# Mutational analysis of a minibinder against 4-hydroxy-tetrahydrodipicolinate synthase

The starting design was an 81-residue helical minibinder, modelled with its first two helices against bacterial 4-hydroxy-tetrahydrodipicolinate synthase. All structures and binding outcomes described here were computed rather than measured.

Target sequence: MGKEIRGIIPAVVTPFTQDERVDEGAFRKVLQIMIDQGVHGLFPVGTGGEFFALTREEKERLMALAVEAAAGRVFVMPNVGAITTAESVALARHAEAVGSDAVSVVTPFFLKPSQEELLEHYRAICAAVKIPVLAYNIPERTGGVALSVATVSRLAREVPNFAGIKDSTGDLANAAELVQACPPGFRVFMGRDTLIYGALLHGCVGAVAATANVAPSLAVGIYGAVEAGDLSKARELQARLAPVRKLFGVGSHPAGIKEAMVQLGMLDGGRCRRPTLPLTPAQTDEVRKILREVGLL

Starting binder sequence: GRMATDRELRRAQYAFMRENLTPEQRPLWAFGMDYGPGPIEQEALAELLPTLTGEQRRRFDEFMRTRAEKLEHNRRVREAQ

Computed backbone of the complex, before any changes:
């Protein structure tokens, strides 16, 4: 088993040039800033990474760049989920080949597989690689497609490298149930930035957080304070981080996050791929207001 | 303007960390840096400063002096508006 898979993991954005090409230099710069600020791992090619707007070749390149930037100092866990099992298997094999420490697999979207179909999907992906495989439930984005707690628990007992789940349901009770229903060593990550403190207290091992693009050290601080037993500090830092999530409401996610990163000097441009439109001047003012409110400007 | 100046200062801070501190030293300061000058950053600096070599400390002190001047300049510009 490679680096310990726990802690604060930014759901890293994918920078684009003005003409909507992947900006590899900007991606490297952002990853280096996050590593320097103490994140424990990197989660490229996820929802915040606009995986749904990337070609297979672009996803594969971003995985390699993330492994290169990590340089063995933090773990790398790309999203390899796709609609079909064959595509997810191909992406997972590539992620392993370039040196990822684990993979995460968002449930299929657009179509709605049964729990038995999901079970077989994850078995096939887990069988294709030796590295840990984590599920990725985000039903708000997949039209309600999610692994049930029963399906997760069954996979965790039966499949040796099925090693955890990112729970983005926004339901702390669900995260707690996952921790309780699965064998020791199974890793539950909180996918909702406002719930990091509570999730750690319920036995989650960390968080995959979009706001960690904007304020990685705040997110890391929550984790560190809980680890040190300073729960009043952890609660204070969670309260400081929580309003950063307002950025999701500025334009279509991740446009608000990227604009915040521009205003903080982490990116030169915040372009998403269309149909996500560039932010208006009023929206950039709204981002600035949020950043001032939380003390980052 | 103010936003451009704040962005430039943050870029300088990121660059200083990468160019002058070791990978192990960088997170010690980063925690407090997001808050700006104040008690939280001072706690972070108490952890960082003992780890610095003499040359790192000299460069760090010069960087922080320049930062303080830029922050004071930005404050004066904001108040004049």
């Amino acid at each position: 088993m490679g680096k310990e898979i726990r802690g604060i993991i930014p759901a890293v954005v994918t920078p684009f040039t003005q003409d909507e090409r992947v900006d590899e230099g900007a991606f490297r710069k952002v990853l280096q800033i996050m590593i320097d600020q103490g994140v424990h791992g990197l989660f490229p090619v996820g929802t915040g990474g606009e995986f749904f707007a990337l070609t297979r070749e672009e996803k594969e390149r971003l995985m390699a760049l993330a492994v290169e930037a990590a340089a063995g100092r933090v773990f790398v866990m790309p999203n390899v989920g796709a609609i079909t099992t064959a595509e997810s298997v191909a992406l997972a094999r590539h992620a392993e080949a370039v040196g990822s420490d684990a993979v995460s697999v968002v449930t299929p979207f657009f179509l709605k597989p049964s729990q038995e179909e999901l079970l077989e999907h994850y078995r096939a992906i887990c069988a294709a690689v030796k590295i840990p495989v984590l599920a990725y439930n985000i039903p708000e984005r997949t039209g309600g497609v999610a692994l049930s707690v029963a399906t997760v628990s069954r996979l965790a007992r039966e499949v040796p490298n099925f090693a955890g789940i990112k729970d983005s349901t926004g339901d702390l009770a669900n995260a707690a149930e996952l921790v309780q229903a699965c064998p020791p060593g199974f890793r539950v990550f909180m996918g909702r930035d406002t719930l990091i403190y509570g999730a750690l207290l319920h036995g989650c091992v960390g968080a995959v957080a979009a706001t960690a693009n904007v304020a990685p050290s705040l997110a890391v601080g929550i984790y560190g304070a809980v680890e040190a037993g300073d729960l009043s500090k952890a609660r204070e830092l969670q309260a400081r981080l929580a309003p950063v999530r307002k950025l999701f409401g500025v334009g279509s996610h991740p446009a608000g996050i990227k604009e915040a990163m521009v205003q903080l000097g982490m990116l030169d441009g915040g372009r998403c791929r269309r149909p996500t439109l560039p932010l208006t001047p009023a929206q950039t003012d709204e981002v600035r207001k949020i950043l001032r409110e939380v003390g980052l400007l | 303007g103010r936003m451009a100046t704040d962005r430039e200062l943050r870029r300088a801070q990121y660059a200083f960390m990468r160019e002058n501190l070791t990978p192990e030293q960088r997170p010690l300061w980063a925690f407090g840096m997001d808050y700006g000058p104040g008690p939280i950053e001072q706690e972070a600096l108490a952890e960082l400063l003992p780890t610095l070599t003499g040359e790192q400390r000299r460069r760090f002190d010069e960087f922080m002096r320049t930062r303080a001047e830029k922050l004071e300049h930005n404050r004066r510009v904001r108040e004049a508006q």

On binder helix 1, R7, R10, R11 and Y14 lay along target residues 262–268, with R10 and Y14 hydrogen-bonding to the target backbone at L296 and L264, respectively. On helix 2, R26, P27 and A30 covered target D36–G38, while F31 met target L237. In the following loop, binder D34 hydrogen-bonded to target S217, and Y35 rested against target L218 and R240.

Each variant was made from, and compared with, the best design so far, termed the baseline. All mutations were in the binder.

## 1. R11K/A30V/D34A

With R11K/A30V/D34A in place, the binder was predicted to underperform the baseline. Binder R11 had formed a salt bridge with target D268, A30 had sat against target Q37, and both A30 and D34 had hydrogen-bonded to target S217. The variant could not be placed reliably. A branched valine may have crowded the site occupied by alanine, although the three effects were not separated.

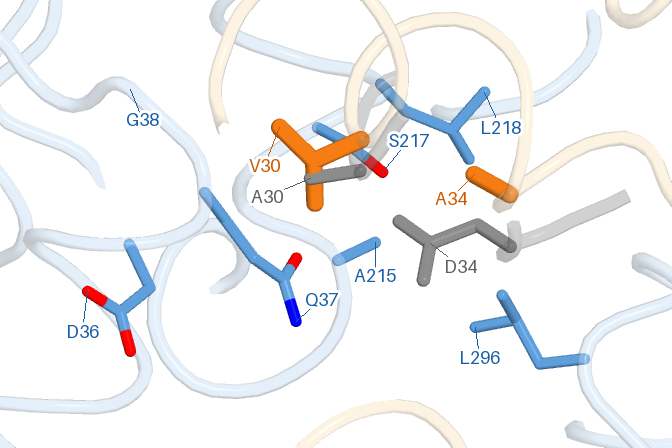
D34A and A30V near target Q37, S217 and L296, with old side chains in gray, new ones in orange and target residues in blue. Each close-up shows one of several predicted models, with close polar atoms joined by dashes; the text follows the consensus of the predictions, so the two can differ.

## 2. Y35E

The likely effect of Y35E was weaker binding, according to the prediction. The binder's tyrosine had lain against target L218 and R240, whereas the glutamate variant had no dependable binding mode. Although glutamate can pair with arginine, this single mutation suggested that the site was better served by a broad aromatic surface than by a negative charge.

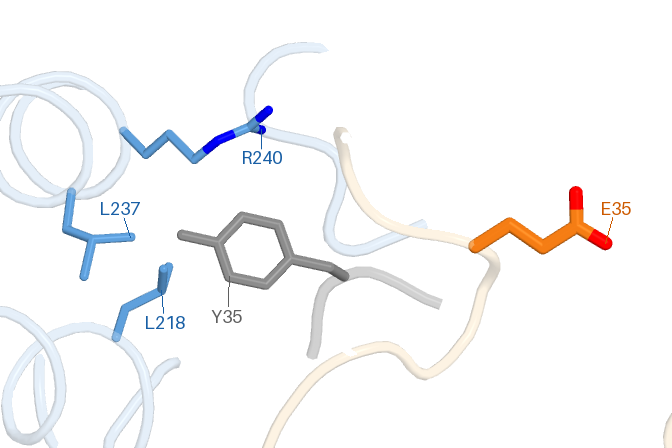
Y35E overlaid on the earlier design's pose, beside target L218, L237 and R240.

## 3. R10I/Y14W/P27N

The R10I/Y14W/P27N variant seemingly had lower predicted affinity than the baseline. Besides their hydrogen bonds, binder R10 had contacted target L264, and Y14 had contacted target I33 and M266. Binder P27 had rested on target G38. The new contacts were uncertain, but isoleucine cannot donate a side-chain hydrogen bond and tryptophan lacks tyrosine's hydroxyl, so both links to the target backbone may have been lost.

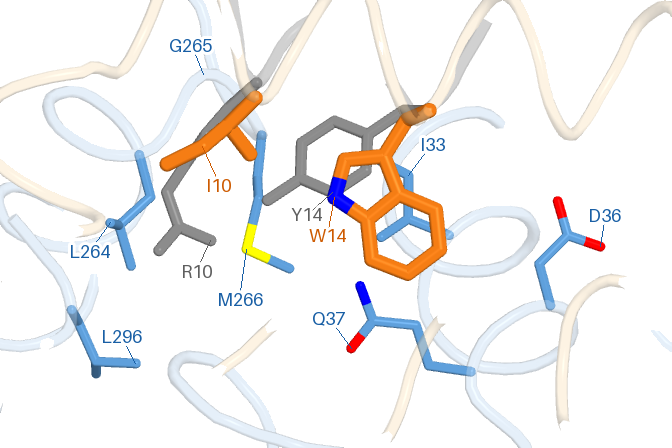
Y14W and R10I superimposed on the earlier pose, with target I33, L264, M266 and L296.

## 4. M3F/R11G/R26E

Due to M3F/R11G/R26E, the modelled interaction was undermined. Binder M3 had contacted target Q263 and R288, while R11 and R26 had formed salt bridges with target D268 and D36, respectively. No trustworthy complex emerged. Glutamate at position 26 could have repelled target D36, and glycine could have loosened helix 1, but neither was tested alone.

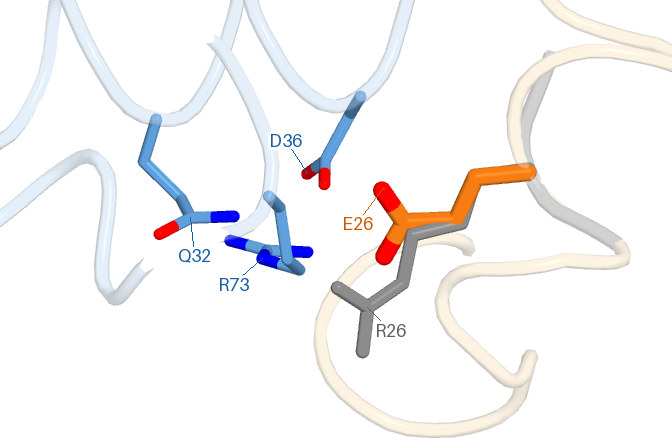
R26E overlaid on the earlier pose, near target Q32, D36 and R73.

## 5. A12R/F31Q

In the presence of A12R/F31Q, predicted binding appeared essentially unaffected, and the starting design remained the baseline. Binder position 12 had no persistent target contact in either form. Q31 gave up the phenylalanine's packing against target L237 and only grazed target S217. Meanwhile, binder D34 gained contacts with target A215 and S217, including a hydrogen bond to the latter's backbone, which may have offset the loss.

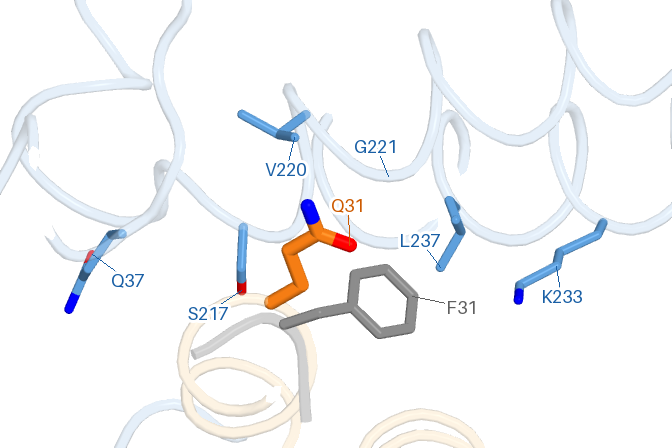
F31Q among target Q37, S217, K233 and L237.

## 6. R11Q/D34A

With R11Q/D34A in place, the binder outperformed the baseline in the prediction, and both mutations were carried forward. Binder R11 had paired with target D268 but also lain near the positively charged target K29. Neutral Q11 hydrogen-bonded to target D268 and the backbone of G265, while binder R7 took up a salt bridge with target D268. Binder A34 lost the aspartate's hydrogen bond to target S217 and only brushed target G295 and L296.

Relief of charge repulsion was a plausible explanation, as was removing an acid from beside a leucine. The result also suggested that D34A alone did not account for the decline in variant 1.

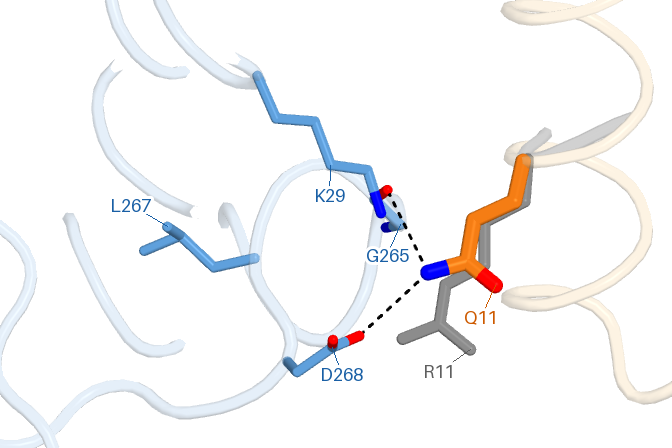
R11Q beside target K29, G265, L267 and D268.

## 7. R10F/Y35L

The expected effect of R10F/Y35L was much weaker binding. In the new baseline, binder R10 still hydrogen-bonded to the backbone of target L296, and Y35 lay against target G295 and L296. The variant's position on the target was unresolved. Both replacements were hydrophobic, suggesting that nonpolar bulk could not stand in for the arginine's hydrogen bond, the tyrosine's flat ring, or both.

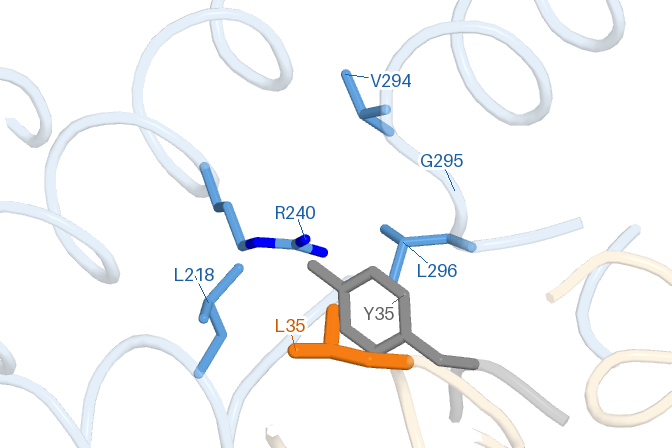
Y35L near target L218, R240, G295 and L296.

## 8. Y14K/A30V/F31L

The computed affinity of Y14K/A30V/F31L seemed far lower than that of the baseline. Binder Y14 had covered target I33, G265 and M266, A30 had met target Q37, and F31 had contacted target S217, L218 and L237. Without a reliable complex, the cause could only be inferred. Lysine would put a charge on a largely nonpolar patch, and valine might again have been too bulky. F31L was a less obvious cause, since the variant containing F31Q had held level.

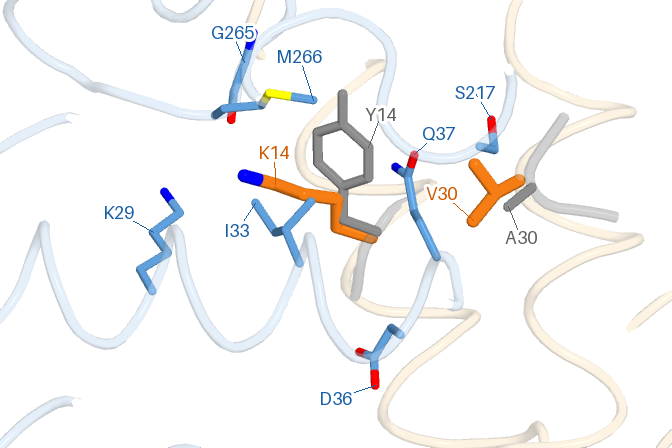
Y14K and A30V placed on the earlier pose, with target I33, Q37, S217 and M266.

## 9. M17A

Owing to M17A, the predicted interaction was reinforced, and this variant became the baseline. Binder M17 had made only glancing contact with target D36, and A17 made no lasting contact. The gain belonged to this one helix 1 mutation, but the contacts did not explain it.

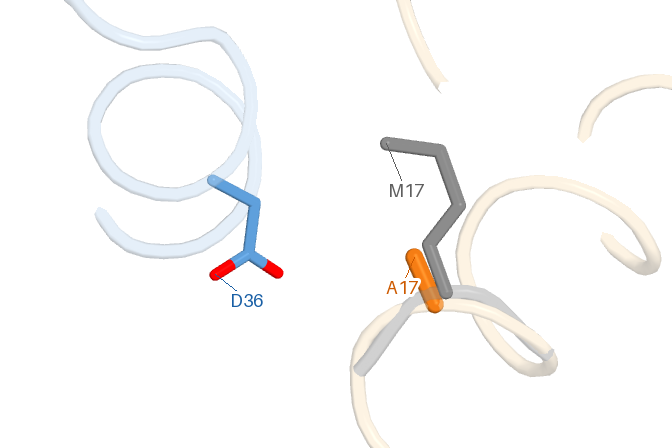
M17A and target D36.

## 10. R18K/Y35Q/I40E

In the presence of R18K/Y35Q/I40E, modelled binding appeared greatly diminished. Binder R18 had lightly touched target Q32 and D36, Y35 had contacted target L218, G295 and L296, and I40 on helix 3 had leaned on target R240. No convincing bound arrangement was found. Polar replacements at positions 35 and 40 probably removed useful packing, consistent with the earlier variants that lacked Y35.

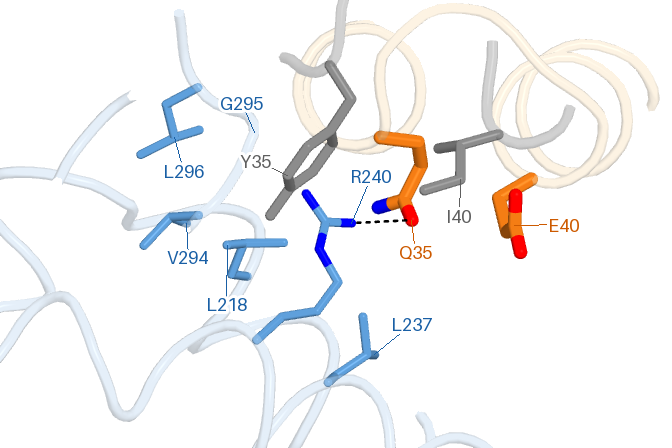
Y35Q and I40E near target L218, L237, R240 and L296.

## 11. R10K/A30K

With R10K/A30K in place, the binder was predicted to fall far short of the baseline. Binder R10 had engaged target L264 and L296, and A30 had fitted against target Q37, but neither lysine could be located with confidence. Keeping the positive charge at position 10 was not enough in this pair. The shape of arginine's guanidinium group may have mattered, or position 30 may have lacked room for a long side chain.

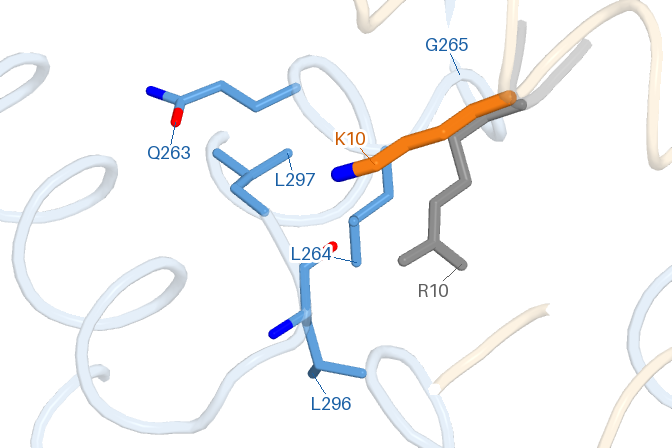
R10K overlaid on the earlier pose, beside target L264, L296 and L297.

## 12. W29F/E43D

The predicted effect of W29F/E43D was stronger binding, and both mutations were retained. Neither binder position 29 on helix 2 nor position 43 on helix 3 consistently touched the target, before or after. An effect on the binder's own fold was possible, but the contacts offered no explanation.

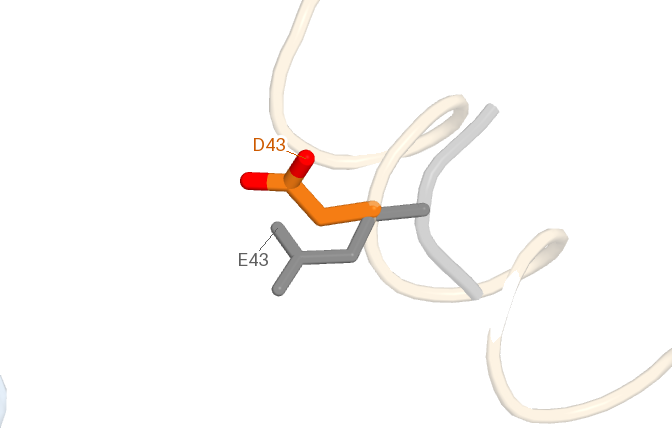
E43D, with no target residue close enough to be drawn.

## 13. A4P/M33V/A34M

The A4P/M33V/A34M variant seemingly had higher computed affinity than the baseline, and replaced it. Binder A34 had only skimmed target S217, G295 and L296, whereas M34 settled against target S217 and L218. Binder I40 shifted from target R240 to K233 and E236, and binder E41 gained a salt bridge with target R240. Binder positions 4 and 33 had no sustained target contact in either form. Methionine's longer nonpolar side chain plausibly filled space that alanine left open, although its contribution was not isolated.

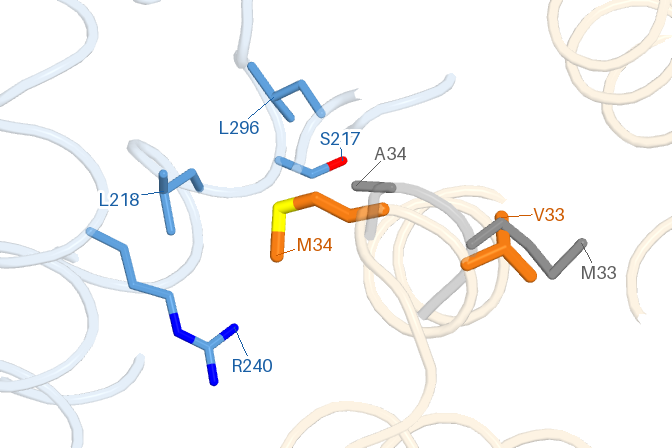
A34M and M33V with target S217, L218, R240 and L296.

## 14. M3L/A46R/V77I

M3L/A46R/V77I left the modelled interaction essentially undisturbed, and the baseline was kept. These binder positions lay in the N-terminal loop, helix 3 and helix 4, respectively. None held a stable target contact before or after mutation, in keeping with the neutral result.

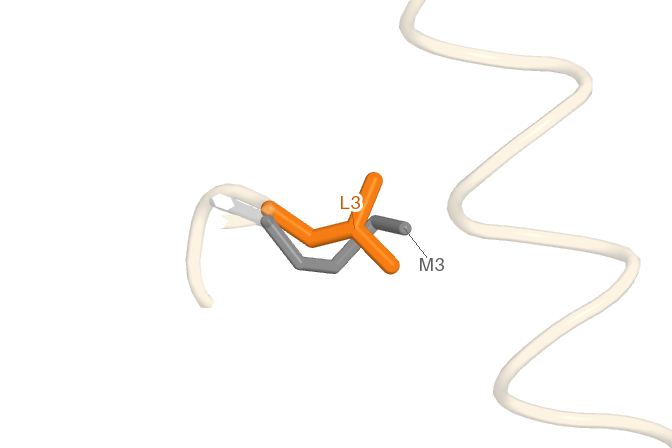
M3L, with no target residue near enough to be shown.

## Final design and interface preferences

The best design was variant 13, which carried A4P/R11Q/M17A/W29F/M33V/D34M/E43D relative to the start. It was predicted to bind far better than the starting design, with a confidently modelled interface.

Final binder sequence: GRMPTDRELRQAQYAFARENLTPEQRPLFAFGVMYGPGPIEQDALAELLPTLTGEQRRRFDEFMRTRAEKLEHNRRVREAQ

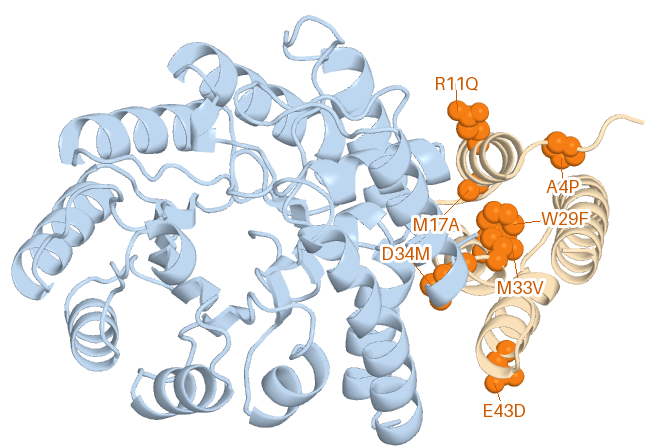
The final complex, with the target in pale blue, the binder in pale orange and side chains that differ from the start as orange spheres.

On binder helix 1, the predictions favored R10 and Y14, which combined packing with hydrogen bonds to the target backbone, and a neutral glutamine at position 11, with R7 pairing with target D268. Binder R18 and R26 supplied positive charge to target D36, and a small alanine at position 30 suited target Q37. The surface around target L218, L237 and L296 was best matched by binder F31, nonpolar M34, aromatic Y35 and aliphatic I40, with E41 pairing with target R240. Alanine at binder position 17 and the W29F/E43D pair were also favored, for reasons not evident at the interface.

The predictions disfavored replacing binder Y35, most clearly with glutamate. They also argued against replacing R10 or Y14, enlarging A30, or placing an acid at position 26 or 40, although that evidence came only from combined mutations.